# Shaping a minibinder for a putative pyridoxamine 5'-phosphate oxidase domain

A phenylalanine sits on one of the target's strands, with several side chains of the starting binder gathered around its ring. The target is a putative pyridoxamine 5'-phosphate oxidase domain-containing protein from a Gammaproteobacteria bacterium, and the binder is a 71-residue miniprotein. Every structure and every change in binding here is computed, not measured.

The target's sequence: MVFNSRMDGSTSVDDLLTKVKLLLTSHNTISIASTQEKKVSAASVFYVSDTNLNIYFLSFDKSTHSKNIFKNRNIAATINKDVEDWSDIKGLQIKGYSEKLDMHQREEVLNRYKRKFKYLDQIINAPKNSNEQKIAEQFQTISVFVFTPIFLRLIDNSLGFGKKMELTRANGEWLRTS

The starting binder: SLTAKEAFFEALLFNDFEFEVDFDDDDDDLEDLLGSKIFNKFLKQVEKKFGVKFGPDDVKEHRKIWFGDDS

The predicted pose of the binder on its target:
Amino acid sequence: MVFNSRMDGSTSVDDLLTKVKLLLTSHNTISIASTQEKKVSAASVFYVSDTNLNIYFLSFDKSTHSKNIFKNRNIAATINKDVEDWSDIKGLQIKGYSEKLDMHQREEVLNRYKRKFKYLDQIINAPKNSNEQKIAEQFQTISVFVFTPIFLRLIDNSLGFGKKMELTRANGEWLRTS
Amino acid sequence: SLTAKEAFFEALLFNDFEFEVDFDDDDDDLEDLLGSKIFNKFLKQVEKKFGVKFGPDDVKEHRKIWFGDDS
Repeated sequence: MVFNSRMDGSTSVDDLLTKVKLLLTSHNTISIASTQEKKVSAASVFYVSDTNLNIYFLSFDKSTHSKNIFKNRNIAATINKDVEDWSDIKGLQIKGYSEKLDMHQREEVLNRYKRKFKYLDQIINAPKNSNEQKIAEQFQTISVFVFTPIFLRLIDNSLGFGKKMELTRANGEWLRTS
Repeated sequence: SLTAKEAFFEALLFNDFEFEVDFDDDDDDLEDLLGSKIFNKFLKQVEKKFGVKFGPDDVKEHRKIWFGDDS
């Protein structure tokens, strides 16, 4: 069933996905939540994304969220635009699955990171001191994780106060669920 | 010791910090979506962990790195 509301009722799935893609490509960090038994752990990390809405982030295998993901691939996340007034709030709430990528997929993601984050590219290619050299060395050993979204909630108060636009992935397709 | 910029990058690349993420409350969710609150909390955690201080110029630079292009 296709829904139309007063403020966002004309927004098709394709239009909503376009808004999500723009938000993903205009941001640099994602805050992820993962579970360990009865505890929730959260971390903020850099990310890059692709046109299929996959989100890639770097993490050491021994980090808390990496260990959690190995045991339970279900994670949640938020991406929030920098606004000072609640009437301008724009953000994305995400649920989905995360897993570690193999070594062949890793290199493409690292190249996307270097293109997206100019300061990181400079540190890796031309470290200025021993601290930057350490960061560059850690970058060489860090793992890549993919976060595959299955639920998206776009919040954009410029489209209507308190309006939430939700998409759920089913059978390879995105469907609007509110 | 790390400079403020090095600590910020190291924290985003290599560390995790415990903080609260709330996806399900209606009215309180709107305030939790102010990205500046998450960013400021992250900076305070980095200052504490690495013994650095972020002055106004550091905050301005790191905000651009965190949020990215606003156009």

Each step mutates the template, meaning the best binder so far, and is compared with it. Mutated residues always belong to the binder.

## Step 1: Phe67

With tyrosine in place of Phe67, is the binder predicted to hold the target more tightly than the template does? No, about as tightly.

This fourth-helix ring lies against the target's Lys81 and Asp82. Tyrosine keeps both, reaches His27 and Asn80, and adds a hydrogen bond to His27 involving the backbone. Meanwhile, the binder's Trp66 loses a hydrogen bond to the target's Thr29, so gains and losses may cancel. The template stays.

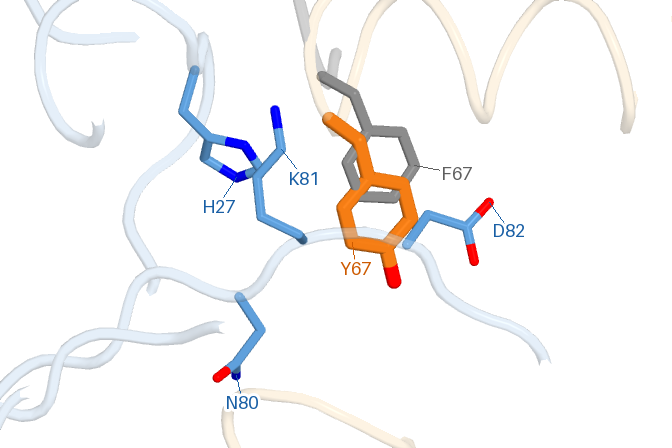
Tyrosine (orange) in place of Phe67 (gray), with the target's His27, Asn80, Lys81 and Asp82 in blue. Throughout, dashed lines are the polar contacts of just the one model drawn; the text follows the consensus of the predictions, so the two can differ.

## Step 2: Leu2, Phe23 and Glu31

Are methionine in place of Leu2, leucine in place of Phe23 and glutamine in place of Glu31 good or bad for predicted binding? Good.

Near the N-terminus, methionine touches the target's Asn131 as leucine did. Loop position 23 trades the target's Ala76 and Thr78 for Val40. In the second helix, Glu31 has no steady partner, whereas neutral glutamine rests against the target's Thr78 and Gln93. The binder's Leu12 also gains a backbone-to-backbone hydrogen bond with the target's Phe46, the strand phenylalanine. The credit cannot be divided, and all three mutations enter the template.

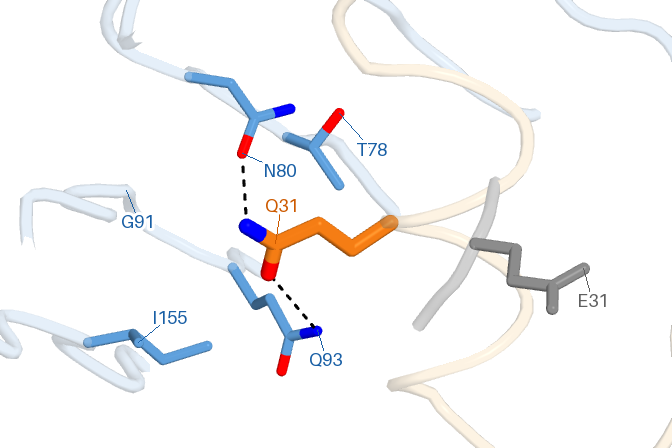
Glutamine in place of Glu31, with the old binder overlaid on the new pose, near the target's Thr78, Asn80 and Gln93.

## Step 3: Leu12 and Glu18

Are phenylalanine in place of Leu12 and arginine in place of Glu18 likely to make the binder stickier? No, it is predicted to be far less sticky.

The variant cannot be placed reliably on the target, so only the old contacts can guide us. Leu12, in the first helix, lies along the target's Ser44, Val45 and Phe46. Glu18, in the following loop, touches the target's Thr64 and hydrogen-bonds to both the backbone and side chain of His65. A bulkier ring could crowd the strand, and arginine's reversed charge could upset those bonds. Neither mutation is kept.

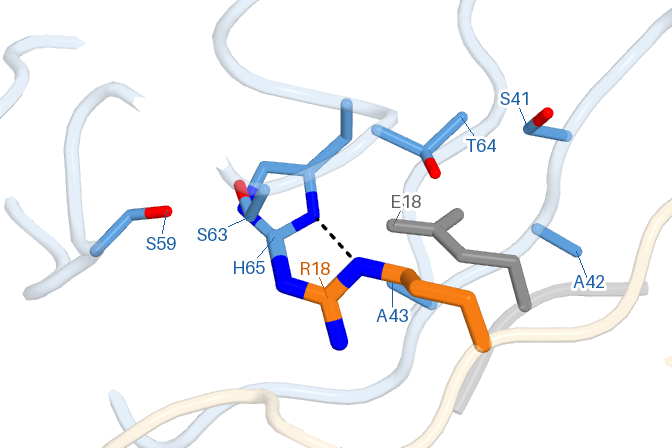
Arginine in place of Glu18, near the target's Ser41, Thr64 and His65.

## Step 4: Phe14, Asn15 and Glu18

Does the variant with leucine in place of Phe14, phenylalanine in place of Asn15 and aspartate in place of Glu18 bind more tightly than the template? No, less tightly in the prediction.

Phe14, in the first helix, nestles among the target's Phe60, Ile135, Gln138, Phe139 and Ile142. The smaller leucine no longer reaches the last two. Loop residue Asn15 hydrogen-bonds to the backbone of the target's Ser44, which a phenylalanine side chain cannot do. Aspartate preserves the bonds to His65 and adds one to the target's Ser41, so suspicion falls more on the other two mutations. The template is unchanged.

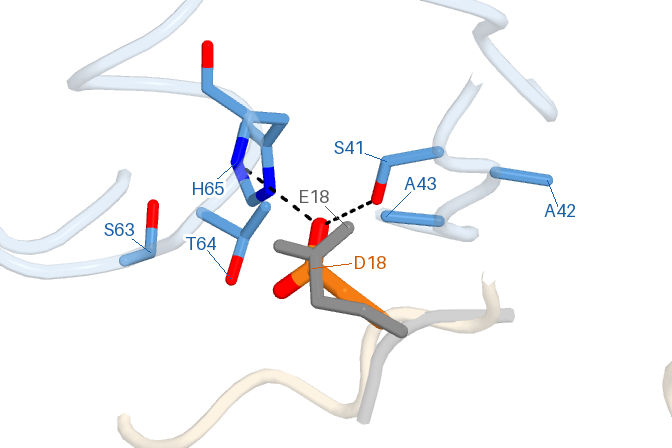
Aspartate in place of Glu18, beside the target's Ser41, Thr64 and His65.

## Step 5: Asn15 and Asp69

What about methionine in place of Asn15 with histidine in place of Asp69: good or bad for binding? Bad, the model predicts.

Histidine removes a negative charge close to the target's Asp82, which ought to be welcome, and only grazes Ser26. Methionine gives up the Ser44 hydrogen bond and finds no lasting partner. As in step 4, the backbone bond from the binder's Leu12 to the target's Phe46 also disappears. Polar Asn15 may help seat this stretch against the strand. Both mutations are dropped.

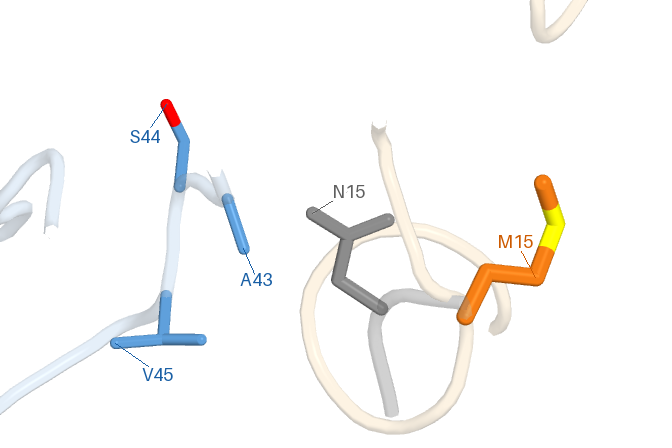
Methionine in place of Asn15, near the target's Ala43, Ser44 and Val45.

## Step 6: Glu6, Glu18 and Lys64

Should we expect a stickier binder from lysine in place of Glu6, glutamine in place of Glu18 and alanine in place of Lys64? No, the prediction is for a much less sticky one.

No trustworthy arrangement of the complex emerges. In the template, first-helix Glu6 hydrogen-bonds to the target's Asn129 and Asn131, despite the nearby like charge of Glu132. Lysine might relieve that repulsion, but its side chain cannot accept hydrogen bonds. Glutamine removes the charge beside the target's His65, while fourth-helix Lys64 has only a glancing contact with Asn28 to lose. The cause stays unresolved, and the template stands.

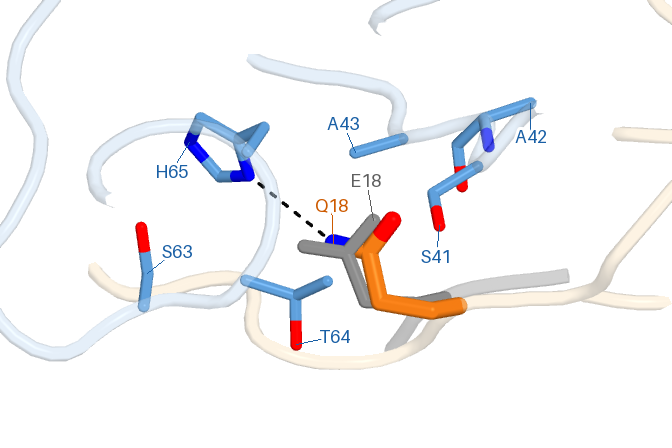
Glutamine in place of Glu18, near the target's Ser63, Thr64 and His65.

## Step 7: Lys5, Phe14 and Phe42

Put isoleucine in place of Lys5, tryptophan in place of Phe14 and tyrosine in place of Phe42: is the modelled grip tighter than the template's? No, far looser.

Again the binder's position is too uncertain to read contacts from. First-helix Lys5 normally leans on the target's Tyr119, and third-helix Phe42 just brushes Ser44. Phe14 is already well surrounded, so tryptophan may overfill a pocket that leucine underfills. That is only an inference, since neither is tested alone. Nothing carries forward.

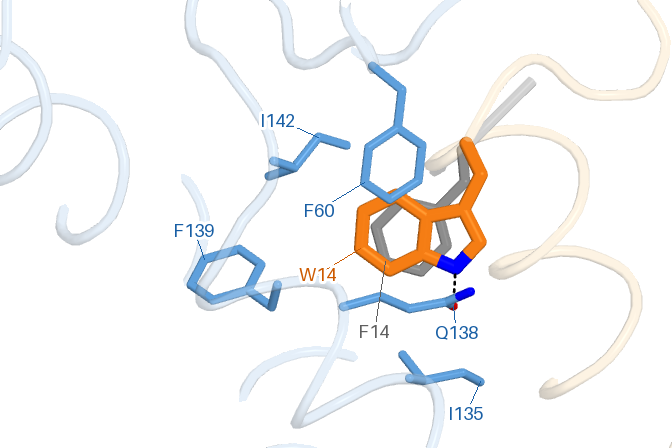
Tryptophan in place of Phe14, with the target's Phe60, Ile135, Gln138, Phe139 and Ile142.

## Step 8: Leu12, Phe17 and Leu34

Is it good or bad for computed binding to have phenylalanine in place of Leu12 and methionine in place of both Phe17 and Leu34? Bad.

Phe12 touches the target's Thr29 and Phe46 but loses Ser44, Val45 and the backbone hydrogen bond. In the loops, position 17 still only skims the target's Ala42 and Ala43, and position 34 moves from Ser31 and Ala42 to Thr78. Both variants carrying Phe12 fall behind, which suggests that the ring holds the helix away from the strand. The template remains.

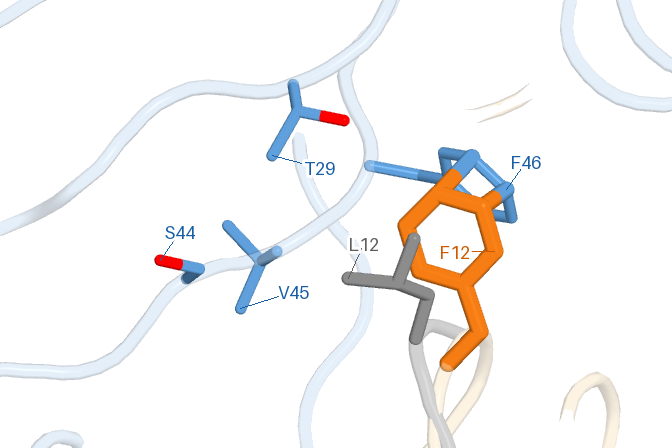
Phenylalanine in place of Leu12, beside the target's Thr29, Ser44, Val45 and Phe46.

## Step 9: Lys5, Glu6 and Arg63

Are arginine in place of Lys5, aspartate in place of Glu6 and glutamine in place of Arg63 likely to add stickiness? No, the binder is predicted to be less sticky.

Arginine keeps the contact with the target's Tyr119. The shorter aspartate loses the hydrogen bonds to Asn129 and Asn131, yet still sits beside negative Glu132. In the fourth helix, neutral glutamine gives up Arg63's salt bridge with the target's Asp82. Either polar loss could explain the decline, and the set is discarded.

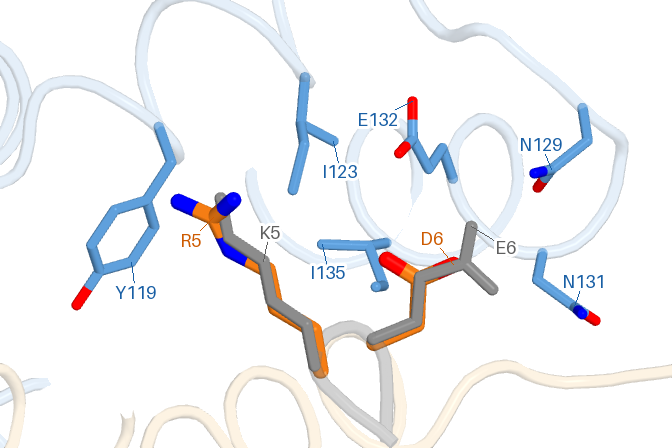
Aspartate in place of Glu6 and arginine in place of Lys5, near the target's Tyr119, Asn129, Asn131 and Glu132.

## Step 10: Asp27 and Leu34

Do glutamate in place of Asp27 and isoleucine in place of Leu34 give tighter binding than the template? No, the two designs are predicted to bind about equally.

Second-helix Asp27 makes only faint contact with the target's Gln93, Lys95 and Arg153, and glutamate has no steady partner. Position 34 exchanges the target's Ser31 and Ala42 for Trp86 and Ile89. Those hydrophobic neighbors should suit isoleucine, but no net gain appears, so the template stays.

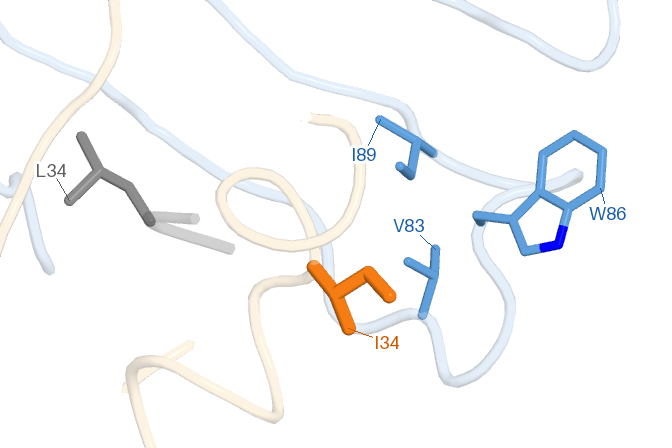
Isoleucine in place of Leu34, with the old binder overlaid on the new pose, near the target's Val83, Trp86 and Ile89.

## Step 11: Glu10 and Ser71

Good or bad for binding: tyrosine in place of Glu10 and asparagine in place of Ser71? Good, by prediction.

First-helix position 10 rests on the target's Ile135 before and after, but an aromatic ring is a more natural neighbor for isoleucine than a carboxylate is. At the C-terminus, serine has no steady partner and asparagine merely brushes the target's Asn28. Tyrosine is the more plausible contributor, though the contacts change too little to settle it. Both join the template.

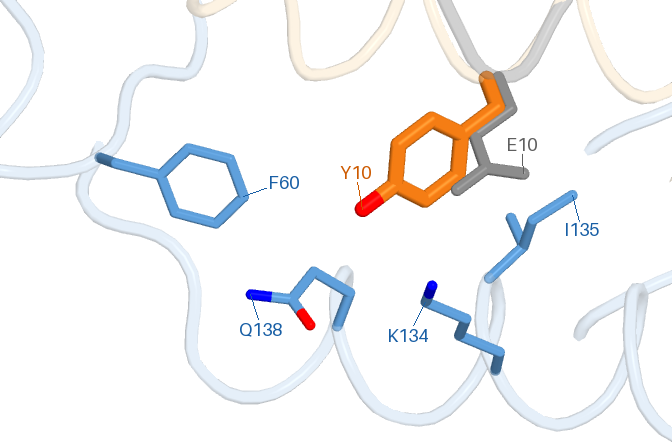
Tyrosine in place of Glu10, with the target's Phe60, Lys134, Ile135 and Gln138.

## Step 12: Leu12

Is alanine in place of Leu12 likely to make the binder stickier? Yes, it is predicted to be stickier.

Alanine gives up the target's Val45 but keeps both the contact with Phe46 and the backbone hydrogen bond to it. The binder's Phe14 now also reaches the target's Leu58. This mutation comes alone, so it earns the credit. A small side chain probably lets the helix settle against the strand, which also fits the poor showing of phenylalanine here. Ala12 enters the template.

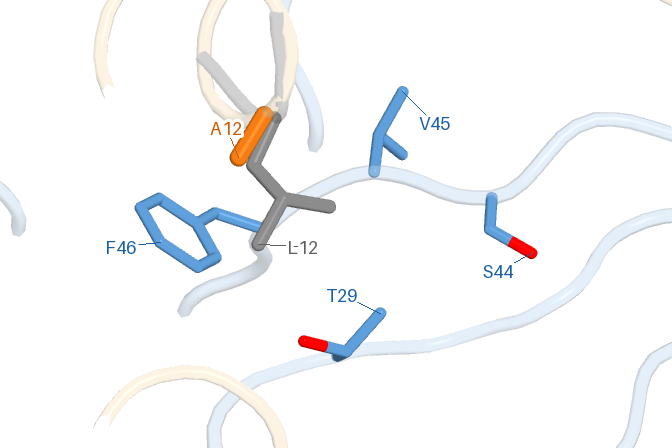
Alanine in place of Leu12, beside the target's Thr29, Ser44, Val45 and Phe46.

## Step 13: Asp28

Does glutamate in place of Asp28 tighten the modelled binding relative to the template? No, it stays much the same.

Neither side chain makes lasting contact with the target from this second-helix position. The mutation keeps the charge and adds only a methylene group, so there is little for the target to sense. It is not adopted.

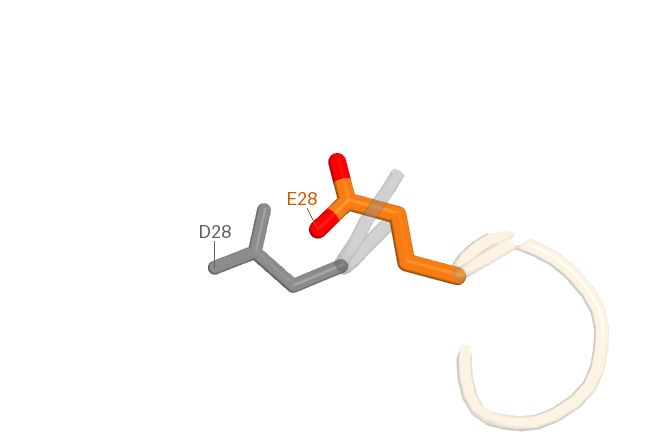
Glutamate in place of Asp28, with the old binder overlaid on the new pose and no target residue near enough to draw.

## Step 14: Met2, Glu18 and Ile65

Would glutamine in place of both Met2 and Glu18, with asparagine in place of Ile65, be good or bad for binding? Bad, according to the computation.

Gln2 gains hydrogen bonds to the target's Tyr119 and Glu132, but both it and the binder's Ser1 let go of Asn131. Gln18 keeps a bond to the target's His65 while losing the one to its backbone. In the fourth helix, polar Asn65 retains a backbone bond to the target's Asn28 but loses isoleucine's hydrophobic contact with Phe46. The new hydrogen bonds apparently do not repay these losses, and the template holds.

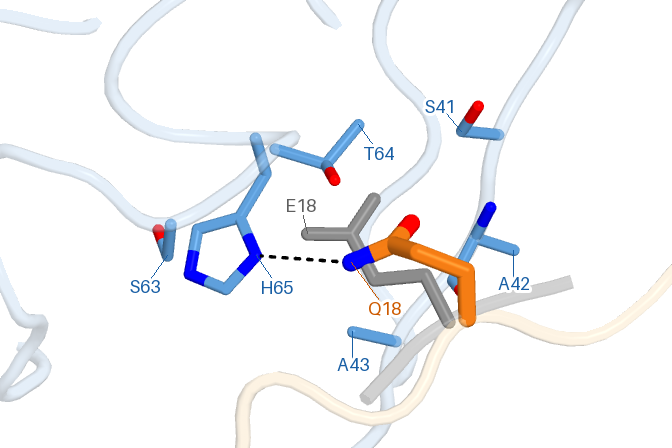
Glutamine in place of Glu18, beside the target's Ser41, Thr64 and His65.

## Step 15: Phe9, Glu18 and Gly35

Can we expect more stickiness from tyrosine in place of Phe9, aspartate in place of Glu18 and proline in place of Gly35? Yes, the predicted binder is stickier.

In the first helix, Tyr9 keeps the target's Phe46 and Tyr119 but loses Phe117, Leu120 and Ile123. Asp18 preserves glutamate's contacts with the target's Thr64 and His65, hydrogen bonds included. At the start of the third helix, Gly35 hardly reaches the target's Asn80, whereas proline sits against Asn80, Val83 and Ile89 and may also stiffen the backbone. The binder's Tyr10 gains the target's Gln138 too. Proline offers the most visible gain, but no mutation is isolated. All three go into the template.

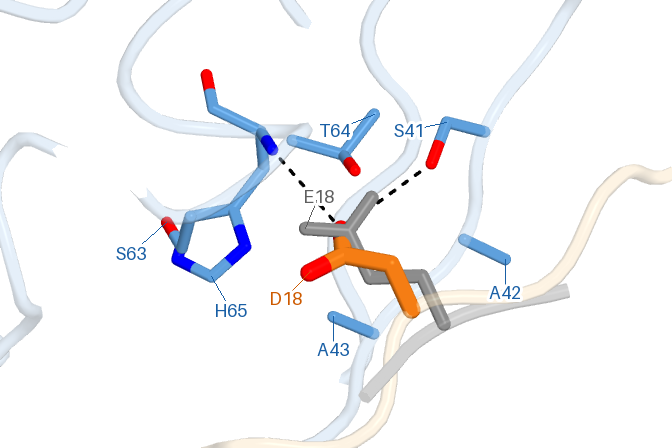
Aspartate in place of Glu18, with the target's Ser41, Thr64 and His65.

## Step 16: Asp24, Asp28 and Asp32

With asparagine in place of Asp24, glutamate in place of Asp28 and leucine in place of Asp32, does the binder hold on more tightly than the template? No, about as tightly in the model.

These positions, in the second helix and the loop before it, have no steady contact with the target before or after. Trimming negative charge here seems to matter little, and the template is retained.

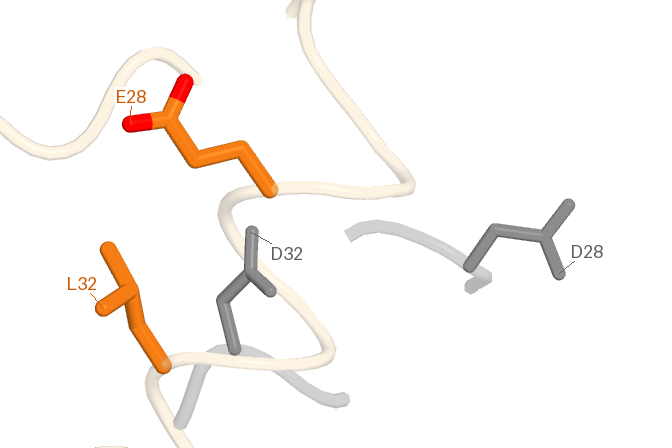
Glutamate in place of Asp28 and leucine in place of Asp32, with the old binder overlaid on the new pose and no target residue close enough to show.

## Step 17: Asp32

Is leucine in place of Asp32, on its own, good or bad for predicted binding? Neither.

This time leucine does reach the target's Thr78, where aspartate has no regular partner. The contact is absent in step 16 and brings no clear gain here, so it is probably marginal. Asp32 stays.

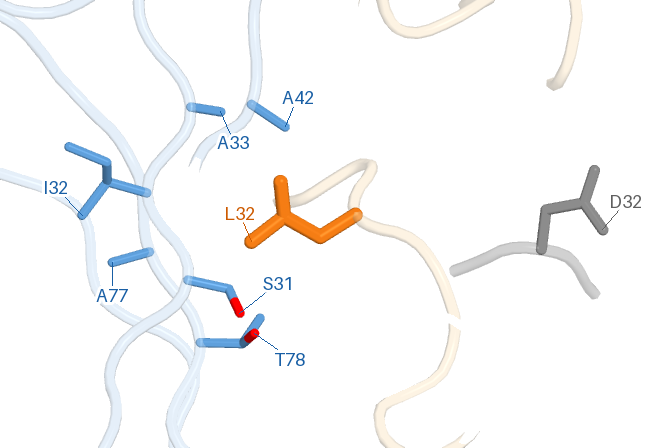
Leucine in place of Asp32, with the old binder overlaid on the new pose, near the target's Ser31, Ala42 and Thr78.

## Step 18: Asp28 and Trp66

Are glutamate in place of Asp28 and phenylalanine in place of Trp66 likely to make the binder stickier? No, its predicted stickiness is essentially unchanged.

Position 28 again has no steady partner. In the fourth helix, phenylalanine covers the target's Thr29 and Ser44 as tryptophan does, keeps the backbone hydrogen bond to Thr29 and adds a backbone-to-backbone one. Either ring seems adequate, and the template stays.

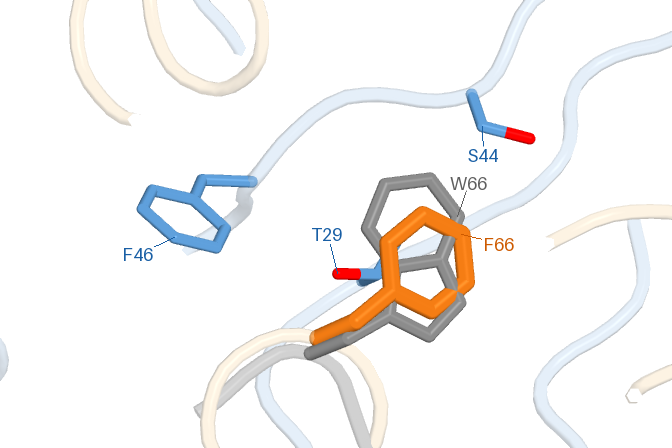
Phenylalanine in place of Trp66, with the target's Thr29, Ser44 and Phe46.

## The resulting design

The best design is the template from step 15. It carries Met2, Tyr9, Tyr10, Ala12, Asp18, Leu23, Gln31, Pro35 and Asn71. It is predicted to bind far better than the starting binder, and its interface is modelled with confidence.

Its sequence: SMTAKEAFYYAALFNDFDFEVDLDDDDDDLQDLLPSKIFNKFLKQVEKKFGVKFGPDDVKEHRKIWFGDDN

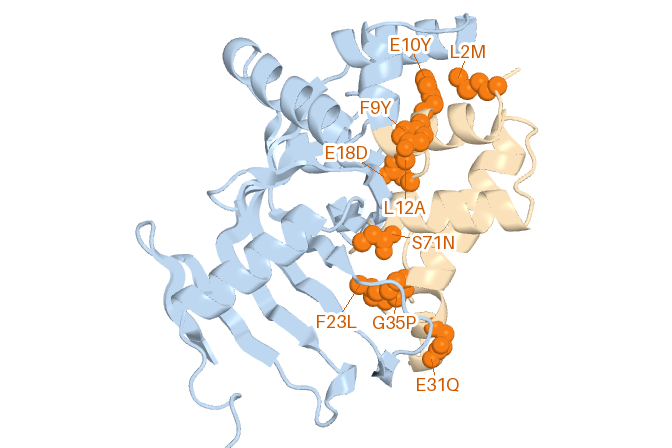
The whole final complex, with the target in pale blue, the binder in pale orange and the side chains that differ from the start as orange spheres.

## What this target wants

The predictions favor a hydrophobic first helix with carefully sized side chains. The target's Phe46 is surrounded by the binder's Phe8, Tyr9, Ala12, Leu13 and Ile65. The clearest preference is for a small residue at binder position 12, which keeps the backbone hydrogen bond to Phe46. Phenylalanine at position 14 suits the target's pocket of Leu58, Phe60, Ile135, Gln138, Phe139 and Ile142, with tyrosine at position 10 alongside.

Around this core, the predictions favor keeping the binder's polar anchors: Glu6 for the target's Asn129 and Asn131, an acidic residue at position 18 for His65, and Arg63 for Asp82 and Glu84. They also favor asparagine at binder position 15 and proline at 35, and accept either tested ring at 66 and 67. Most of these preferences rest on grouped mutations, so they are less certain than the one for Ala12.

The modelled results argue against a bulky ring at binder position 12, a smaller or larger side chain at 14, hydrophobic replacements at 15, a shorter or positive residue at 6, and removing the charge of the acid at 18 or of Arg63. The mutations tried at positions 24, 27, 28 and 32 offer little predicted gain.